Client: Our target is the SOS cell division inhibitor from Marinobacter, possibly one domain of it, and the binder is a 93-residue miniprotein. These are the starting sequences.
Target: MANPENLLSDLDQLQDELALALDNQDWERLGQLNARVRPTVEPLMAELEQGRLDATLVRERLEALNRFVAEADAAAVKARDEAKASLKGVSQNRNAAKTYQNVSSNRQR
Starting binder: NKDEEEKELKKYIFILELYYQKKLIKILLHAANKGYPKGWKKLAKKLEEIFKKAVKVLLKKFKRDEDEEEEEEFDKDEDKIIKKIIKFLKKKK

Backbone model:
């Protein structure tokens, strides 16, 4: 039963679950939920293309998603920056082991 | 500690997933605002391919004691790709 109102409700519920997972800093669940965004939105875009759904209703929800993603991005960047010394420490340790630098993974430089 | 490195890797994969979703949402907003140009699905699929490639590079970095991947190269490419997609959708209108 995937009428436009149910599709909008599914997206709203997904956004609520995303917000809760972000609040819990549950990165694995955030990734799982985030993977559902496109499959949830694609039927809405199909209805919009067929003229069966008001573009304003879809745009409002996409704008809410955009705000959530900006908030999640800021939180994820902050967590990355706090672990940046850990990542650089791992890279520095791996660079100190110099012997692996001959591997094809170096070709990007 | 390998467990801590795996948790850190999952965080970076999630950060890449967020960049992917951010760009996808911009494509969808443009489509919804401009009457849904047909090309958005093709561009979204190309973005997904770039994301999957970036995840593979990140996994190699953690699992293989990698490689001097450019730290911010992917962020710049994502932004350029999304801007090109938006520009392409405007051109089709």
């Amino acid at each position: 039963m995937a009428n436009p109102e149910n599709l909008l409700s599914d997206l709203d519920q997904l956004q609520d679950e995303l917000a809760l997972a972000l609040d819990n800093q549950d990165w694995e669940r955030l990734g799982q939920l985030n993977a559902r965004v496109r499959p949830t939105v694609e039927p809405l875009m199909a209805e919009l293309e067929q003229g069966r759904l008001d573009a304003t209703l879809v745009r409002e929800r996409l704008e809410a998603l955009n705000r959530f993603v900006a908030e999640a991005d800021a939180a994820a960047v902050k967590a990355r920056d706090e672990a940046k010394a850990s990542l650089k420490g791992v890279s520095q340790n791996r660079n100190a082991a110099k012997t692996y630098q001959n591997v094809s993974s170096n070709r990007q430089r | 500690n390998k467990d801590e490195e795996e948790k850190e890797l999952k965080k970076y994969i999630f950060i890449l997933e967020l960049y992917y979703q951010k760009k996808l949402i911009k494509i969808l907003l443009h489509a919804a605002n401009k009457g849904y140009p047909k090309g958005w699905k093709k561009l979204a699929k190309k973005l997904e391919e770039i994301f999957k490639k970036a995840v593979k590079v990140l996994l190699k970095k953690f699992k293989r004691d990698e490689d001097e991947e450019e730290e911010e190269e992917f962020d710049k490419d994502e932004d350029k790709i999304i801007k090109k997609i938006i520009k392409f959708l405007k051109k089709k209108k």
What does the site look like?

Consultant: The site is helical. Target residues Trp27, Leu30, Val41, Met45, Leu62, Leu65, Val69 and Ala76 offer greasy surface, while Arg38, Arg59 and Arg80 bring positive charge and Glu42, Glu49, Glu63 and Asp73 negative. The binder's first helix makes most of the contacts, and its second helix and the loop before it reach Arg38, Met45 and Glu49. Structures and binding changes alike are a computer model's predictions; nothing here has been measured.

Client: The first step pairs I15H with L24S. What do those residues do?

Consultant: Both are on the binder's first helix. Ile15 packs on the target's Ala76 and Arg80, and Leu24 on Arg38. The pair comes out far behind in the prediction, so the start remains the best design so far. The model can't settle on a trustworthy placement, leaving no new contacts to read. Polar His15 probably suits the surface at Ala76 less well than Ile, but the two substitutions can't be separated.

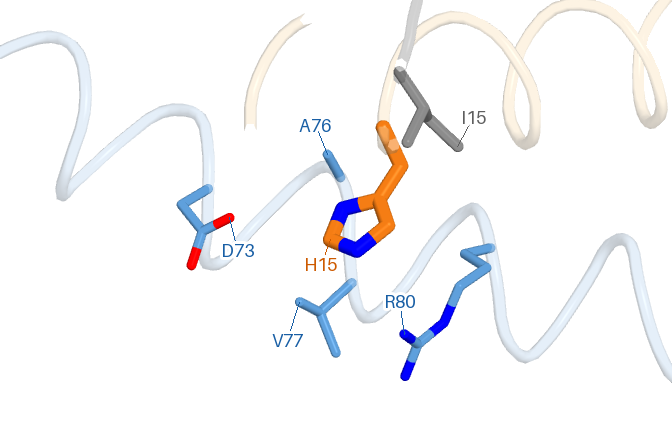
I15H in close-up, with the old side chain gray, the new one orange and target residues Asp73, Ala76, Val77 and Arg80 blue. Throughout, dashed lines are the polar contacts of just the one model drawn; only those that persist from model to model count as bonds in the text.

Client: Next, I25F with L28S, further along that helix?

Consultant: Ile25 sits against the target's Leu65, Asn66 and Val69, and Leu28 against Val41, Met45 and Leu62. In the prediction this step comes out behind, and the start is kept. Again the modelled placement is too uncertain to give contacts. Small, polar Ser28 likely gives up greasy contact, though Phe25 may share the blame.

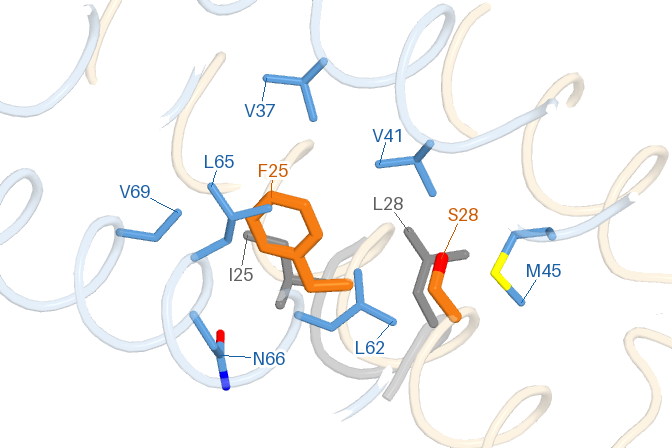
I25F and L28S beside target residues Val37, Val41, Met45, Leu62, Leu65, Asn66 and Val69.

Client: Then three together: F14L, P37Y and A44L.

Consultant: Phe14 packs on the target's Trp27, Leu30, Gly31 and Ala76. Pro37, in the loop, and Ala44, on the second helix, have no steady contact. The trio comes out far ahead in the prediction and becomes the best design so far. Leu14 keeps all its partners but Gly31, Tyr37 now packs on Met45, Leu48 and Glu49, and Leu44 on Arg38 and Glu42. The whole pose shifts, costing Lys10 its salt bridge with Glu28. The added contacts at 37 and 44 may help, but no single substitution can claim the gain.

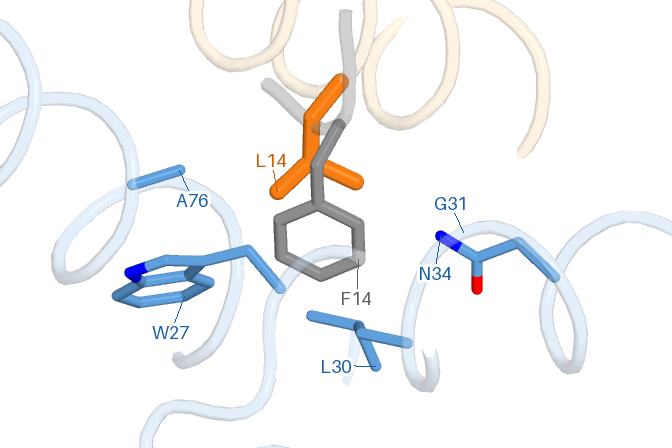
F14L beside target residues Trp27, Leu30, Gly31, Asn34 and Ala76.

Client: What about E69L, E71D and I85F?

Consultant: Two are in a loop and one is on the third helix, and none of the old residues steadily touches the target. The step comes out level in the prediction, so the design stays as it is. The new side chains make no steady contact either, which fits the lack of change.

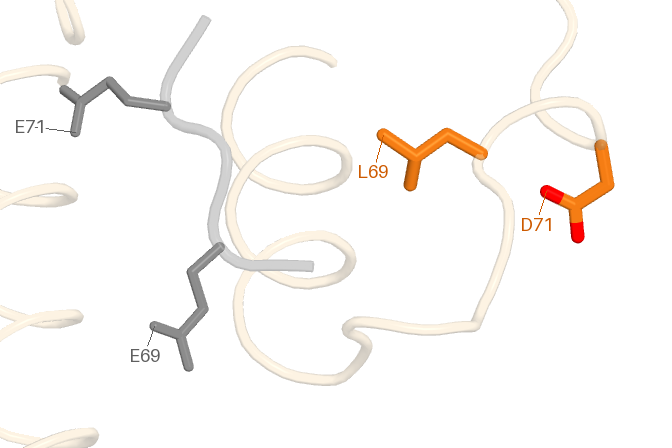
E71D and E69L, with the old binder laid onto the new pose and no target residue close enough to draw.

Client: L29K, W40K and E71L?

Consultant: Leu29 packs on the target's Arg59, Leu62 and Glu63, and Trp40, on the second helix, on Glu42 and Met45. Glu71 touches nothing. Together they come out behind in the prediction and are dropped. Lys29 loses Arg59, and Lys40 loses both of Trp40's partners, though Lys38 gains a backbone hydrogen bond to Glu49. The lost contact at 40 is a likely cause, but not a proven one.

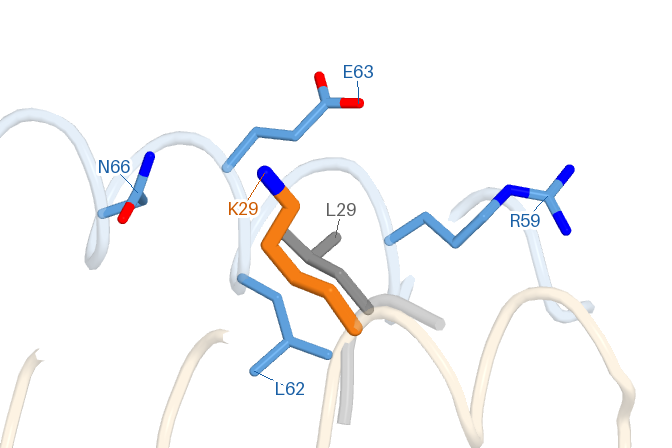
L29K beside target residues Arg59, Leu62, Glu63 and Asn66.

Client: Now K11L, Y12S and W40R.

Consultant: Lys11 packs on the target's Ala79 and Arg80, Tyr12 on Arg80, and Trp40 on Glu42 and Met45. The prediction puts this step level with the best design so far, which is retained. Leu11 adds Trp27 and Ala76, while Ser12 keeps only a light touch on Arg80. Arg40 forms salt bridges with Glu42 and Glu49 and still packs on Met45. Gains and losses may simply offset each other.

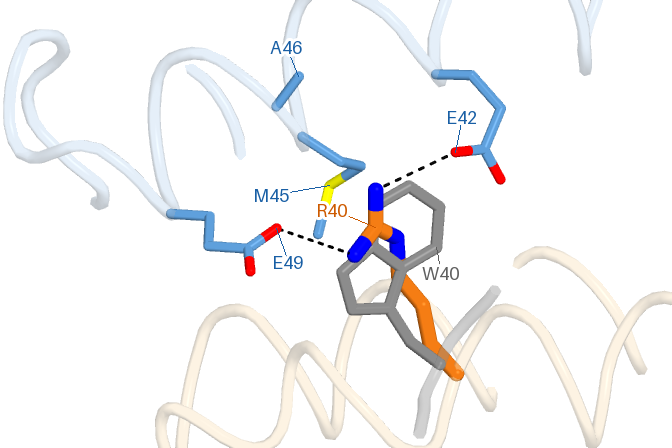
W40R beside target residues Glu42, Met45, Ala46 and Glu49.

Client: And Y12K with E71Q?

Consultant: Tyr12 packs on the target's Arg80; Glu71 has no contact. This one falls behind in the prediction, and Tyr12 stays. Lys12 has no steady contact, and neighboring Lys11 also loses Arg80. Two positive charges, Lys12 and Arg80, probably repel each other.

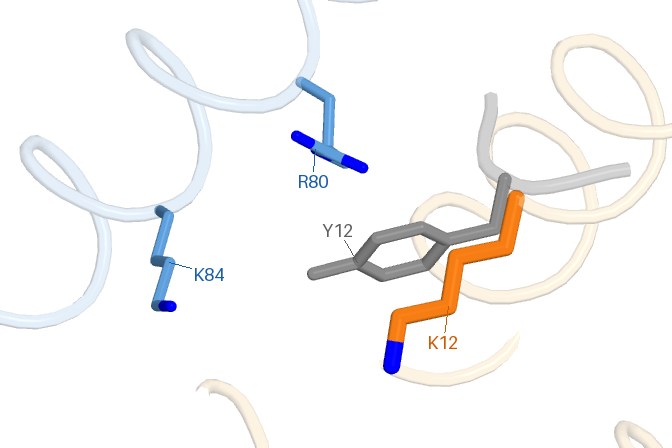
Y12K beside target residues Arg80 and Lys84.

Client: E17L with D75E?

Consultant: Glu17 only grazes the target's Gly31, and Asp75, on the third helix, makes no steady contact. The prediction has the pair coming out behind, so neither is kept. Yet Leu17 packs on Gly31 and Asn34, more than Glu17 managed. Elsewhere, Lys11 loses Ala79 and Arg80, and Glu4 loses Leu87. Those losses may outweigh the local gain, but the contacts don't settle it.

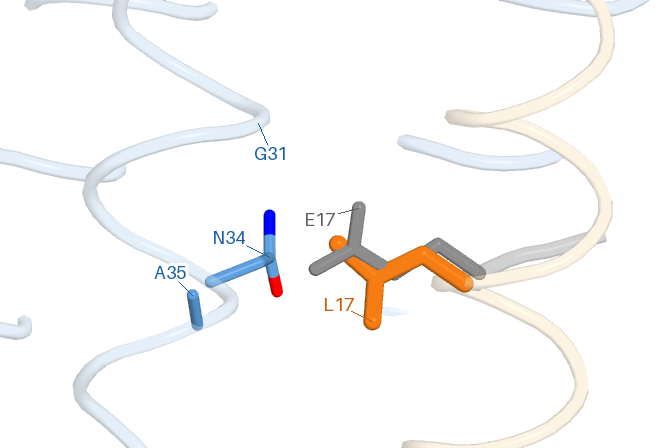
E17L beside target residues Gly31, Asn34 and Ala35.

Client: Two tyrosines next: L14Y and I25Y.

Consultant: Leu14 packs on the target's Trp27, Leu30 and Ala76, and Ile25 on Leu62, Leu65 and Asn66. Far behind is where this step comes out in the prediction; Leu14 and Ile25 remain. Tyr14 touches the same three residues, while Tyr25 swaps Leu62 for Val37 and Val69. The pose shifts, and Lys11 loses its contacts. Bulkier, more polar side chains probably fit this greasy surface poorly, though either one could be the main problem.

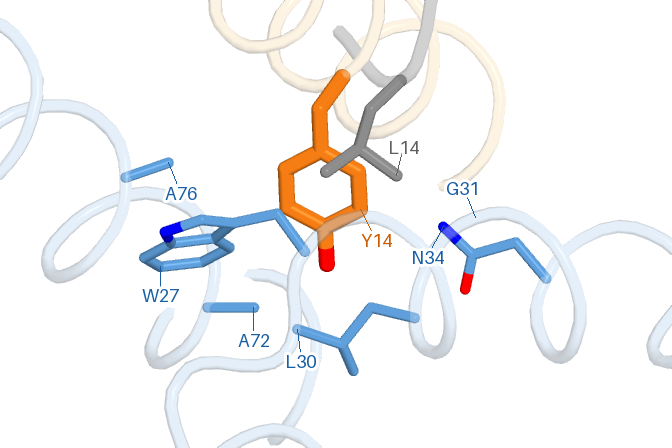
L14Y beside target residues Trp27, Leu30, Gly31, Asn34, Ala72 and Ala76.

Client: K45P and F74W?

Consultant: Lys45, on the second helix, brushes the target's Arg38, and Phe74, on the third, has no steady contact. They come out behind in the prediction, leaving the best design so far in place. Pro45 brushes Arg38 just as Lys45 does, and Trp74 touches nothing. Proline tends to disrupt helices, so the harm may lie in the binder's own fold.

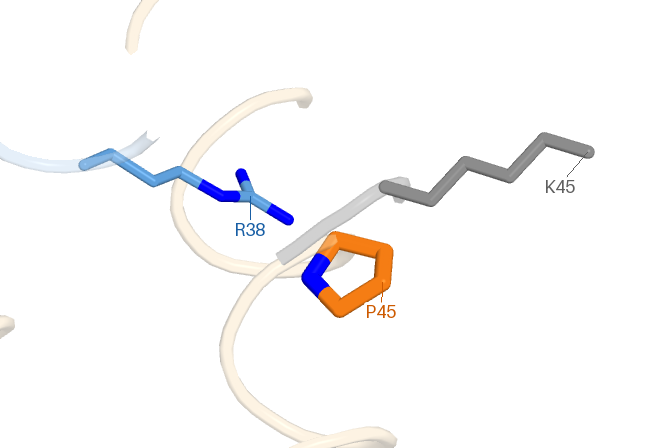
K45P beside target residue Arg38.

Client: L29Q with K45A?

Consultant: Leu29 packs on the target's Arg59, Leu62 and Glu63, and Lys45 again only brushes Arg38. In the prediction, the step comes out neither ahead nor behind, and the design is unchanged. Gln29 keeps Leu62 alone, while Ala45 still brushes Arg38. Why the lost contacts cost nothing isn't clear from the model.

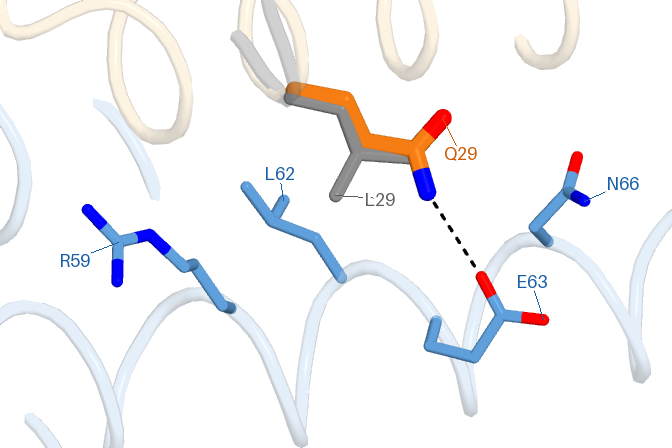
L29Q beside target residues Arg59, Leu62, Glu63 and Asn66.

Client: L18K and K22Y?

Consultant: Leu18 packs on the target's Val69, Ala72 and Asp73; Lys22 lightly touches Asn66 and Val69. The prediction places the pair far behind, so both old residues stay. No reliable placement emerges, hence no new contacts to describe. A charged Lys18 probably sits badly against Val69 and Ala72, but Tyr22 can't be cleared.

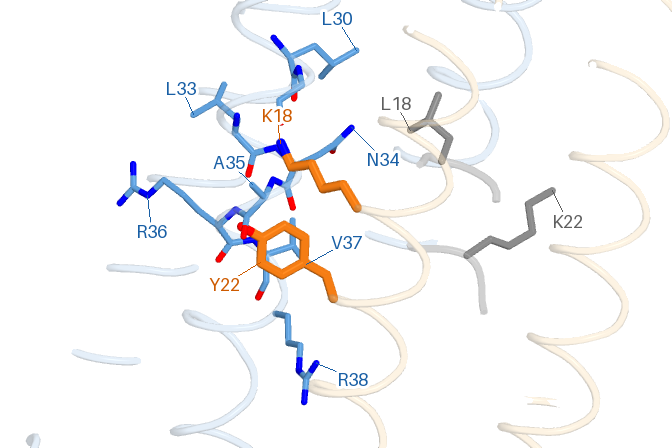
L18K and K22Y, with the variant laid onto the earlier design's pose, near target residues Leu30, Gly31, Leu33, Asn34, Ala35, Arg36, Val37 and Arg38.

Client: A32F and N33Q, at the end of the first helix?

Consultant: Ala32 lightly touches the target's Met45, Leu48, Ala55, Arg59 and Leu62, and Asn33 hydrogen-bonds to Arg59. This step comes out far behind in the prediction and is not carried forward. Phe32 packs on all five and Val58 besides, whereas Gln33 loses the hydrogen bond. Phe may be too bulky for a spot that Ala fills, or the lost bond may matter; the step can't tell us which.

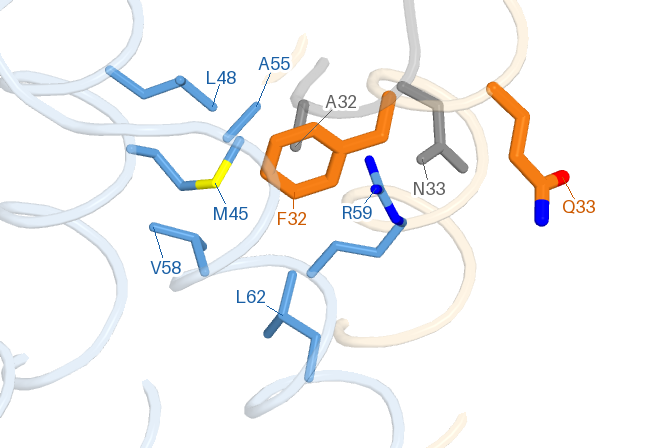
A32F and N33Q beside target residues Met45, Leu48, Ala55, Val58, Arg59 and Leu62.

Client: K11L returns, now with D67I.

Consultant: Lys11 packs on the target's Ala79 and Arg80, and Asp67, in a loop, has no steady contact. The pair comes out ahead in the prediction and is the new best design so far. Leu11 reaches Trp27 and Ala76 as well as its old partners, while Ile67 touches nothing. A greasy side chain probably suits Trp27 and the alanines better than a charged one, though Ile67 could contribute indirectly.

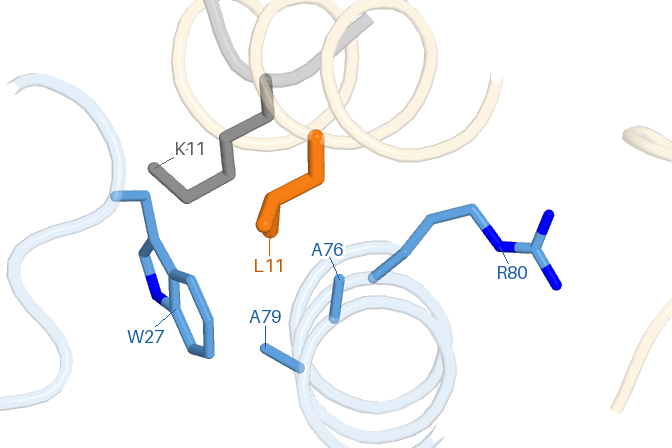
K11L beside target residues Trp27, Ala76, Ala79 and Arg80.

Client: E4D, L24R and Y36F?

Consultant: Glu4 packs on the target's Leu87 and Leu24 on Arg38; Tyr36, in the loop, has no steady contact in the current pose. Level again in the prediction, so nothing is adopted. Asp4 keeps Leu87, Arg24 loses Arg38, probably through like charges, and Phe36 stays out of contact.

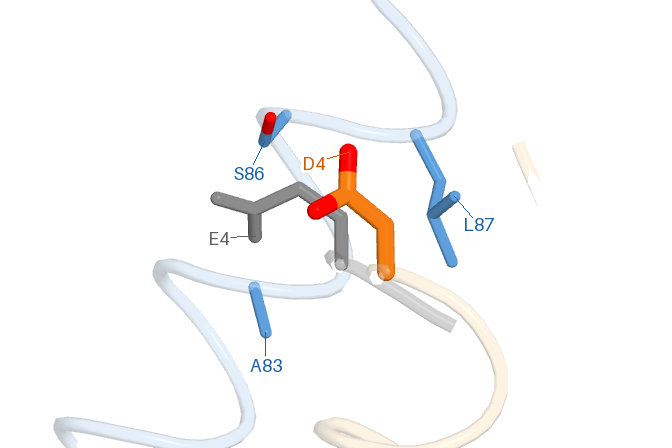
E4D beside target residues Ala83, Ser86 and Leu87.

Client: I13L with Y36N?

Consultant: Neither Ile13, on the first helix, nor Tyr36 steadily touches the target. Even so, the step comes out ahead in the prediction, and both substitutions are carried forward. Leu13 and Asn36 make no steady contact themselves. Elsewhere Leu14 regains Leu30 and Ala32 gains a backbone hydrogen bond to Arg59, while Leu11 loses Ala76. These contacts don't show why the pair helps.

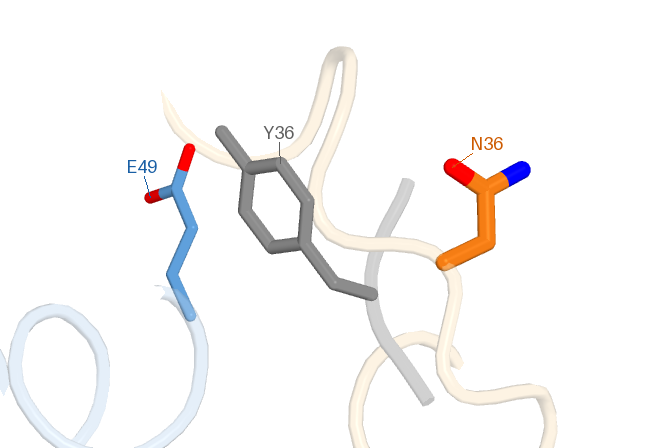
Y36N beside target residue Glu49.

Client: And W40R with K45N?

Consultant: Trp40 packs on the target's Glu42 and Met45, and Lys45 brushes Arg38. The two come out level in the prediction, so Trp40 and Lys45 stay. Arg40 forms salt bridges with Glu42 and Glu49 while still packing on Met45, and Asn45 hydrogen-bonds to Arg38. Charge pairing may stand in for the lost ring contact.

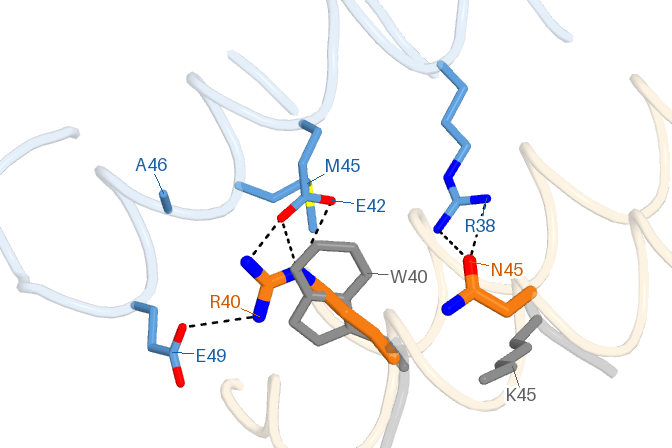
W40R and K45N beside target residues Arg38, Glu42, Met45, Ala46 and Glu49.

Client: So where does that leave us?

Consultant: With the design from the I13L and Y36N step, the best overall. It comes out far ahead of the start in the prediction and carries K11L, I13L, F14L, Y36N, P37Y, A44L and D67I.
Final binder: NKDEEEKELKLYLLILELYYQKKLIKILLHAANKGNYKGWKKLLKKLEEIFKKAVKVLLKKFKRDEIEEEEEEFDKDEDKIIKKIIKFLKKKK

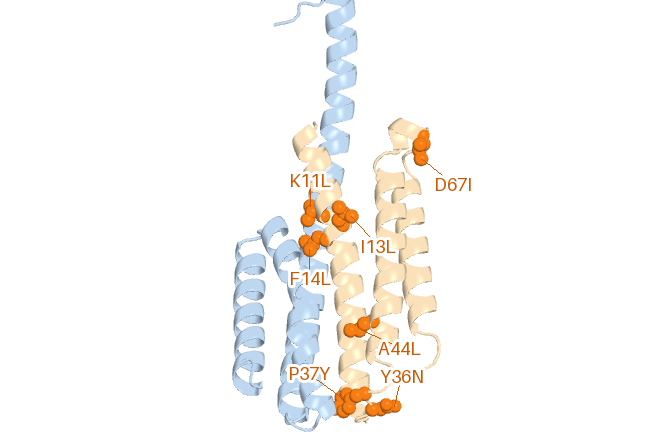
The whole final complex, with the target pale blue, the binder pale orange and the side chains that differ from the start shown as orange spheres.

Client: What does this target want from a binder?

Consultant: The predictions favor a first helix with a greasy face: Leu11, Leu14, Ile15, Leu18, Ile25 and Leu28 against the target's Trp27, Leu30, Met45, Leu62, Leu65, Val69 and Ala76. Polar, charged or bulkier replacements at 14, 15, 18, 25 and 28 all fall behind, though always in pairs, so the cost of each is uncertain. Position 29 looks more forgiving, since Gln comes out level there.

Small Ala32 and Asn33 seem best left alone. At 12, near Arg80, Tyr is the safer choice and Lys is best avoided. Beyond the first helix, Tyr37 and Leu44 add contacts around Met45 and Arg38, and arrived with the largest predicted gain. Position 40 accepts Trp or, near Glu42 and Glu49, Arg; Lys looks poorer. Proline at 45 is a risk, while Ala or Asn appears tolerable. Gln21, which hydrogen-bonds to the backbone of Asn34, and Glu48, which pairs with Arg38, are sensible to keep, though neither was varied.

Finally, more contact isn't always better: Leu17 and Phe32 both gain contacts in steps that fall behind.